# Substitutions in a nanobody against a Hexamita Sedlin protein

Our target was the Sedlin N-terminal conserved region-containing protein from Hexamita inflata: MSAQVAILSKYETFIFSAQYNNKGQPETIDPMSQLFFYSLLDEIYIKINKQKTEEVSDYLLLNFAQNNGQKIHCYLTFSQNIMFLSISEDISVSDDLIRQFFFNFHKIYSIELLNPFYRDGAPVASEALLSDVSGIIMPIVGK

Our starting binder was a nanobody of 112 residues: EVQLVESGGGLVQAGGSLRLSCVASGIIVEENLLAWYRQPPGNERDWVATIFKDEISYADSVKGRFTVSRDNAKNTLYLQMNSLEPEDTATYYCWDITNLIWGQGTLVTVSS

Folding the sequences together gives this model.
């Protein structure tokens, strides 16, 4: 059982991409999942633009898509990056737990951006980031 | 300011039991994503269990032996450890995943 997480920049480059097993250990990333995330971009932007015109500022898209037995959740950050969480359909998780995951993921990501040498859109290759994301994914994949 | 203080560690014989406590301030234990981790001597921290609202998960190595609970009135998270084995020897940490804050840890030693 595996879960995938990713951050796609507004320049359509992956800032972060990782895959975890049910023990929270990093695995080799399935590149087809990354292609699928790209395929969702137009629909995501359409959905978000509709929300802006309705005075809603909630950019969280729960169960936005399904691919290869996984449910895909999305969150658009204020800086216009898109965070993805792809988890097995077999995992029963509440919407609240998914919201909490994105809240924590965004917080961890934001701390990485406090580095004054970080270039917008650049990949973040950090063992600490992999470990922190492992911690916040465990409540989901450890089920 | 968020603080987590673990207690209840000590020396116990194999087969025995201990209950660890994590007293929290600056958060509401019922609302936060909290976890127990442990660090065996000379090793990396290992995930033990996570609790978020009514959703609790356990590592395979502790399932059936360890139980997480909380007392919302005391704002305290518990780890009940039964059927302890020497391999359970570690410093046990409470982690507030929501705020990314660790406690200081409490040492559990299981002797044969």

The site was mostly helical, spanning target residues from Ser92 to Ile108 and from Gly135 to Lys143. All three of the nanobody's binding loops, the CDRs, met it, along with part of the framework. Numbering is sequential along each chain, and residues are the binder's unless I assign them to the target.

Every structure and outcome here was computed, and none was measured. Each mutant was built on, and compared with, the best design so far, which I call the template.

## Phenylalanine 52 to leucine

Phe52, in CDR2, rested against target Asp96 and Leu97. Scoring the leucine mutant suggested better binding, and it became the template.

Leu52 kept both partners. Elsewhere, Tyr37 gained a hydrogen bond to the target's Gly135 backbone and the Thr98 backbone gained one to target Asn104, while Leu33 and Ile97 lost some packing. Perhaps the smaller side chain let the nanobody settle differently.

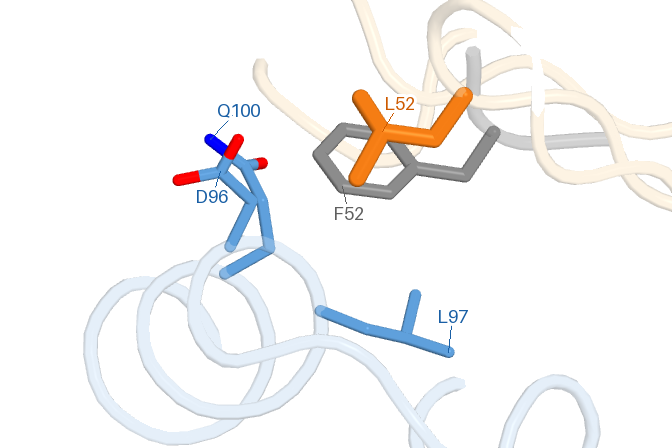
Phenylalanine 52 (old, gray) to leucine (new, orange), with target Asp96, Leu97 and Gln100 in blue. Dashes in these pictures mark polar contacts in a single prediction; the description keeps to bonds found in a majority of the models.

## Lysine 53 to serine, glutamate 55 to aspartate, tyrosine 58 to serine

In CDR2, Lys53 formed a salt bridge with target Asp96. Glu55 formed another with target Lys143 and hydrogen-bonded to target Ser94, while Tyr58 grazed target Gly142. This mutant seemed, in prediction, to bind far less strongly than the template.

It could not be placed reliably on the target. Disturbing both salt bridges together may have been too much.

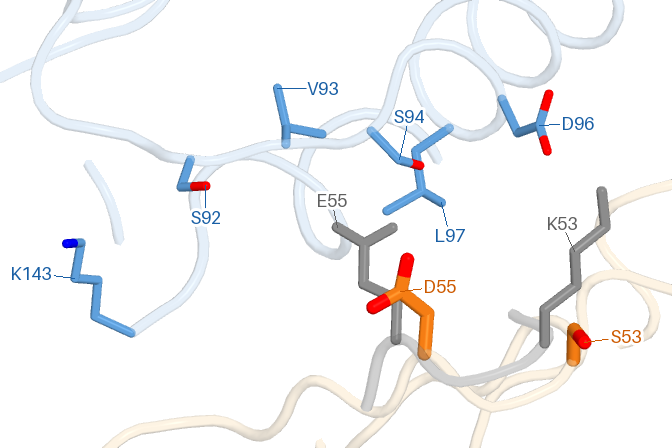
Glutamate 55 to aspartate and lysine 53 to serine, near target Ser94, Asp96 and Lys143.

## Asparagine 99 to aspartate

Asn99, in CDR3, only brushed target Lys107. When introduced into this binder, aspartate severely impaired predicted binding.

No dependable structure of the complex emerged. You might have expected an acid to suit a neighboring lysine, and the contacts did not explain the loss.

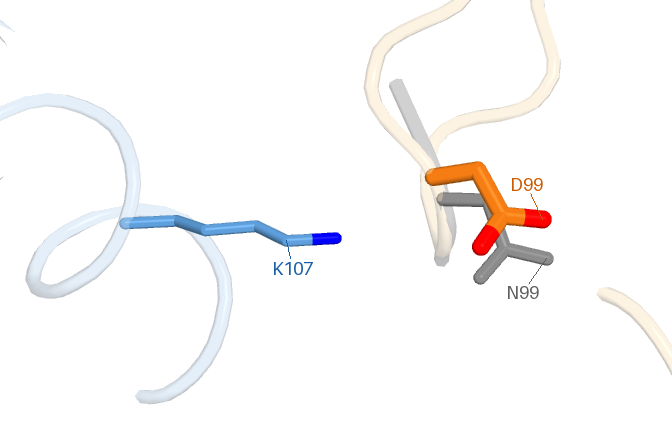
Asparagine 99 to aspartate, beside target Lys107.

## Leucine 52 to phenylalanine, lysine 53 to alanine, serine 57 to glycine

Leu52 lay against target Asp96 and Leu97, Lys53 paired with that aspartate, and Ser57 hydrogen-bonded to target Lys143. Carrying these substitutions, the binder was expected to attach far less firmly.

Its position became uncertain. Alanine cannot form the salt bridge, a plausible cause, though no substitution was isolated here.

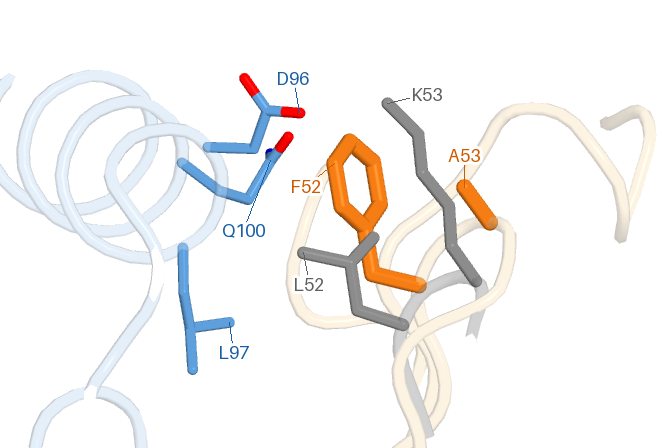
Leucine 52 to phenylalanine and lysine 53 to alanine, with target Asp96, Leu97 and Gln100.

## Glutamate 55 to threonine, serine 57 to asparagine, leucine 100 to isoleucine

Glu55 and Ser57 both engaged target Lys143, while Leu100, in CDR3, leaned on target Asn104 and Lys107. With these substitutions, predicted affinity fell steeply.

There was no trustworthy fit to inspect. Losing the charge at 55 may have mattered, but so may the other changes.

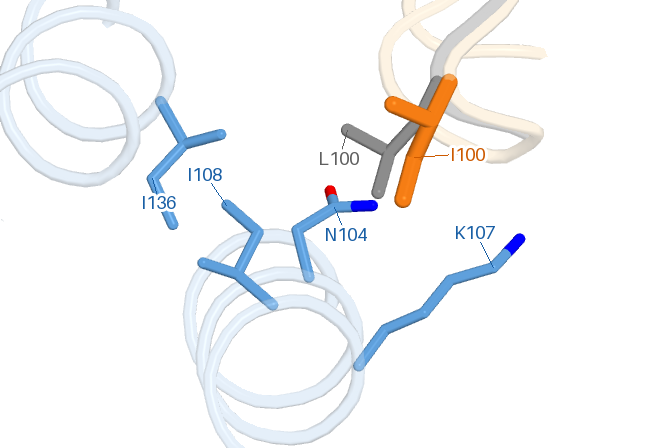
Leucine 100 to isoleucine, overlaid on the template's pose, with target Asn104, Lys107, Ile108 and Ile136.

## Leucine 52 to glutamate

Leu52 covered target Asp96 and Leu97. Scoring glutamate there suggested much poorer binding.

The mutant found no clear placement. A negative charge was probably unwelcome between an acid and a hydrophobic side chain.

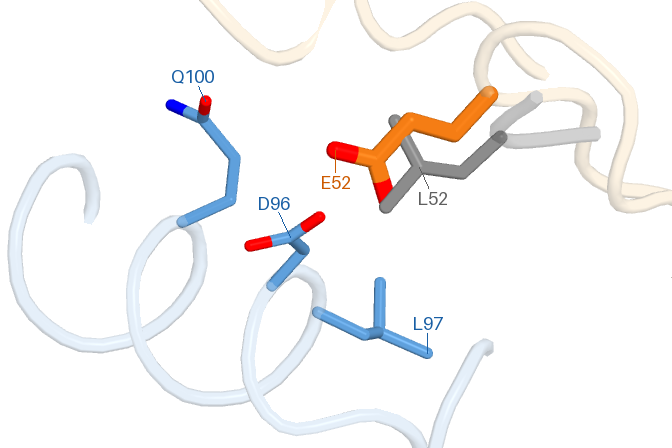
Leucine 52 to glutamate, facing target Asp96, Leu97 and Gln100.

## Lysine 53 to arginine, serine 57 to threonine, leucine 100 to phenylalanine

Lys53 held target Asp96, Ser57 reached target Lys143, and Leu100 touched target Asn104 and Lys107. The modelled mutant appeared to bind less strongly than the template.

Arg53 kept the salt bridge, Thr57 merely skimmed target Pro139, and Phe100 lay against target Ile108, Asp132 and Ile136. Asp60 gained contact with target Lys143, but Glu55 lost its salt bridge, and Thr98 its backbone bond to target Asn104. The larger side chains may have shifted those polar pairs apart.

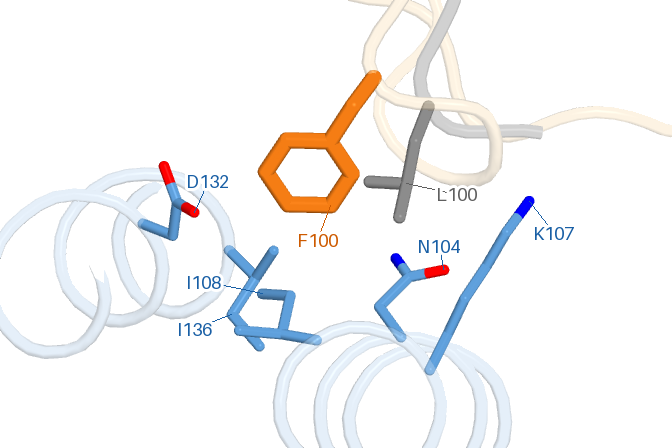
Leucine 100 to phenylalanine, among target Asn104, Lys107, Ile108, Asp132 and Ile136.

## Threonine 50 to alanine, tyrosine 58 to phenylalanine, isoleucine 97 to glutamine

Thr50, in CDR2, sat on target Pro139, Tyr58 grazed target Gly142, and the backbone of Ile97, in CDR3, hydrogen-bonded to target Asn104. Introduced together, these substitutions greatly impaired computed binding.

The complex was poorly defined. Less packing at 50 or a polar group at 97 could have contributed.

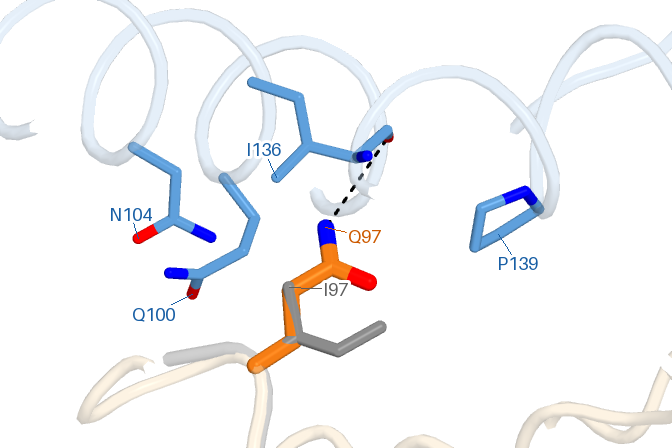
Isoleucine 97 to glutamine, with target Gln100, Asn104, Ile136 and Pro139.

## Leucine 34 to methionine, glutamate 55 to aspartate, tyrosine 58 to serine

Leu34, in CDR1, had no lasting target contact. Glu55 held target Ser94 and Lys143, and Tyr58 just reached target Gly142. Carrying all three substitutions, the binder was predicted to attach less firmly.

Ser58 lost touch with the target. Asp55 kept the salt bridge and one hydrogen bond but missed the backbone of target Ser94, plausibly because aspartate is shorter. The earlier mutant sharing these two substitutions fared far worse, hinting that losing Lys53 had added to the damage.

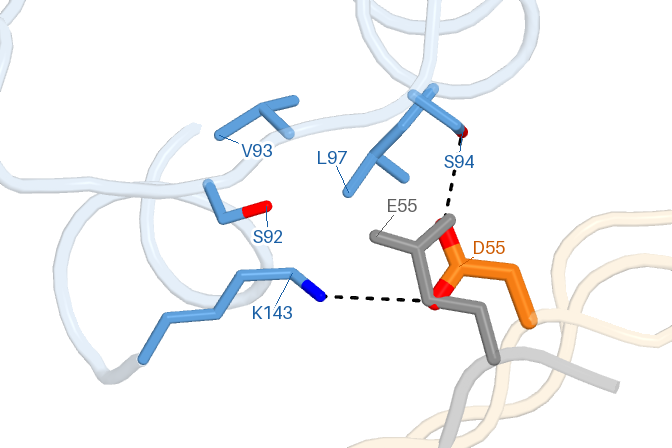
Glutamate 55 to aspartate, near target Ser94, Leu97 and Lys143.

## Isoleucine 97 to tyrosine

Ile97 bonded to target Asn104 through its backbone. With tyrosine in its place, expected affinity dropped sharply.

No reliable arrangement emerged. Tyrosine offers the same backbone, so its bulky, more polar side chain may have unsettled the loop.

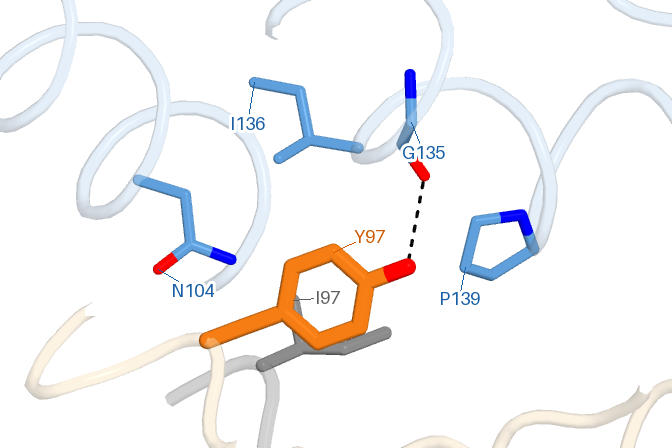
Isoleucine 97 to tyrosine, with target Asn104, Gly135, Ile136 and Pro139.

## Leucine 52 to isoleucine

This substitution changed only the branching of the side chain against target Asp96 and Leu97. Scoring it suggested far poorer binding.

The binder's placement was unresolved. Since leucine also outranked phenylalanine and glutamate, shape apparently mattered here along with hydrophobicity.

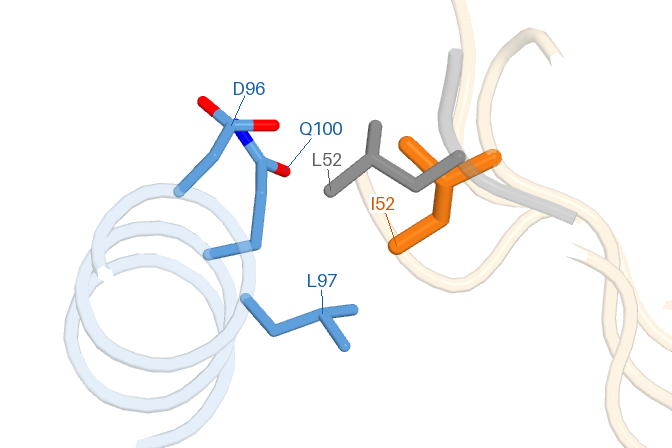
Leucine 52 to isoleucine, beside target Asp96, Leu97 and Gln100.

## Asparagine 99 to threonine

Asn99 made only glancing contact with target Lys107. The threonine mutant seemed, by computation, to bind much less strongly than the template.

It yielded no convincing complex, and so faint a contact could not account for that.

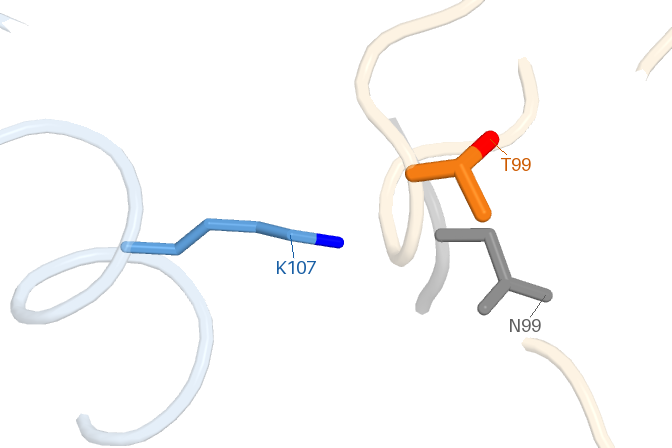
Asparagine 99 to threonine, beside target Lys107.

## Serine 57 to glycine

Ser57, in CDR2, hydrogen-bonded to target Lys143. When introduced alone, glycine greatly improved predicted binding, and this mutant became the template.

Gly57 made no persistent target contact, so the contacts left the gain unexplained. Glycine may have allowed a more comfortable loop conformation. In hindsight, its earlier failure probably involved the accompanying substitutions at 52 and 53.

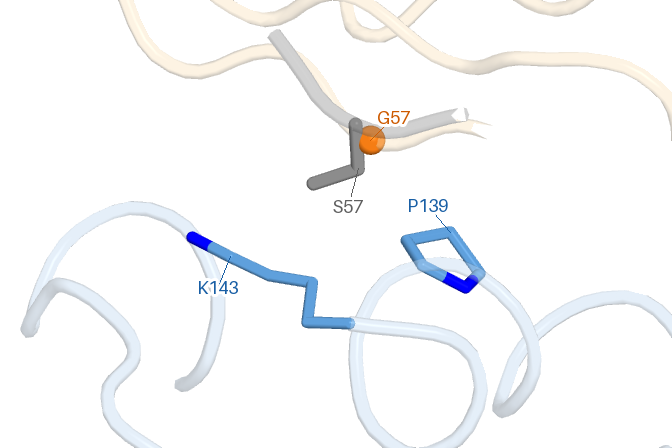
Serine 57 to glycine, with target Pro139 and Lys143.

## Leucine 33 to proline

Leu33, in CDR1, nestled against target Leu97, Gln100 and Pro139. Carrying proline, the binder was expected to attach much less firmly.

Its orientation was uncertain. Proline probably gave up hydrophobic packing and may have distorted the backbone.

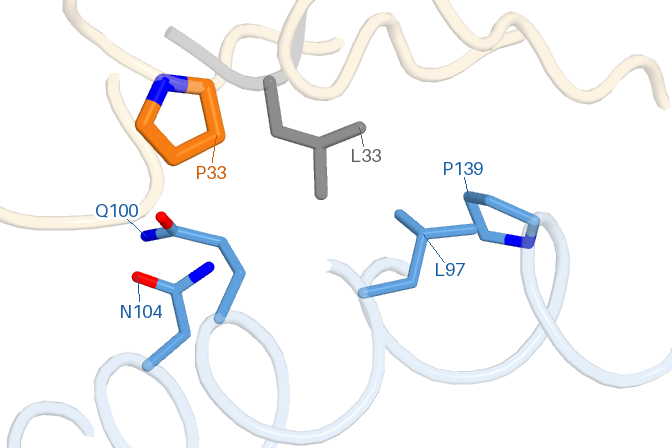
Leucine 33 to proline, with target Leu97, Gln100, Asn104 and Pro139.

## Isoleucine 28 to asparagine, threonine 50 to serine, asparagine 99 to aspartate

Ile28, in CDR1, had no consistent target partner, Thr50 rested on target Pro139, and Asn99 brushed target Lys107. With these substitutions, predicted affinity increased, giving a new template.

The new residues touched much what the old ones had. Packing appeared elsewhere: Trp47 on target Pro139, Trp95 on target Ile136, and Leu100 on target Ile108. The smaller serine might have allowed a closer fit, but no single substitution could take the credit. Notice that Asp99, so damaging alone on an earlier template, was accommodated here.

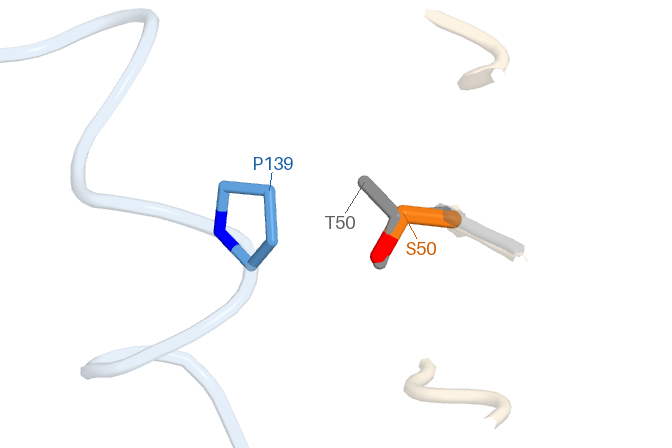
Threonine 50 to serine, against target Pro139.

## Serine 50 to isoleucine, glutamate 55 to valine, leucine 100 to threonine

Ser50 touched target Pro139, Glu55 engaged target Ser94, Leu97 and Lys143, and Leu100 lay on target Lys107 and Ile108. Scoring this mutant suggested far poorer binding.

No credible fit remained. Valine cannot make glutamate's polar bonds, though crowding at 50 or reduced packing at 100 could also have hurt.

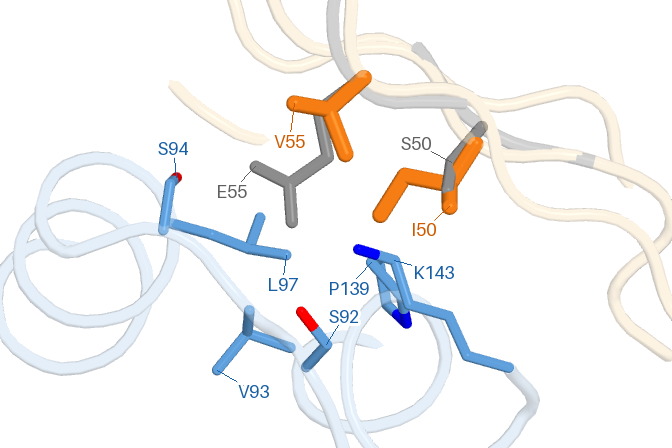
Glutamate 55 to valine and serine 50 to isoleucine, overlaid on the template's pose, near target Ser94, Leu97, Pro139 and Lys143.

## What this target wanted from a binder

The best design combined phenylalanine 52 to leucine, serine 57 to glycine, isoleucine 28 to asparagine, threonine 50 to serine and asparagine 99 to aspartate. Its interface was confidently modelled, and its predicted binding was far better than the starting nanobody's.

Its sequence was: EVQLVESGGGLVQAGGSLRLSCVASGINVEENLLAWYRQPPGNERDWVASILKDEIGYADSVKGRFTVSRDNAKNTLYLQMNSLEPEDTATYYCWDITDLIWGQGTLVTVSS

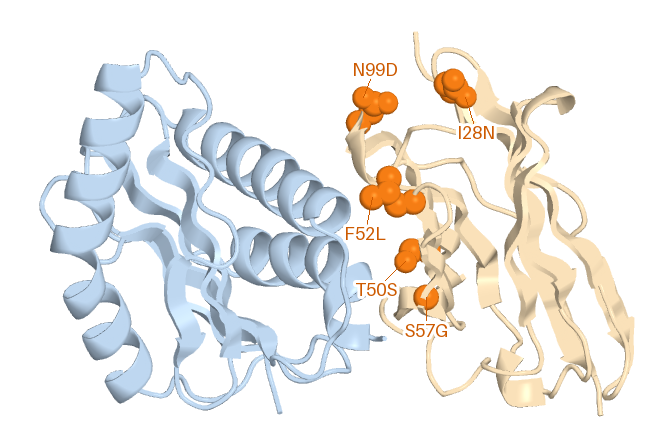
The final complex, with the target pale blue, the binder pale orange and the substituted side chains as orange spheres.

The predictions favored a hydrophobic face, with Leu33 and Leu52 against target Leu97, Trp47 and Trp95 along the target helix from Gly135 to Gly142, and Leu100 on target Lys107 and Ile108. They favored a positive charge at 53 for target Asp96, and glutamate's full reach at 55 for target Ser94 and Lys143. Hydrogen bonds completed the interface, from Tyr37 to target Gly135, from Thr98 to target Gln100, and from the Ile97 and Thr98 backbones to target Asn104. Glycine was preferred at 57, and every template had a small hydroxyl side chain at 50.

They argued against an acid, a ring or isoleucine's branching at 52, proline at 33 and tyrosine at 97. Removing the charge at 53 or 55 also looked costly, although those substitutions always came with others. Position 99 called for caution, since its predicted tolerance depended on the rest of the binder.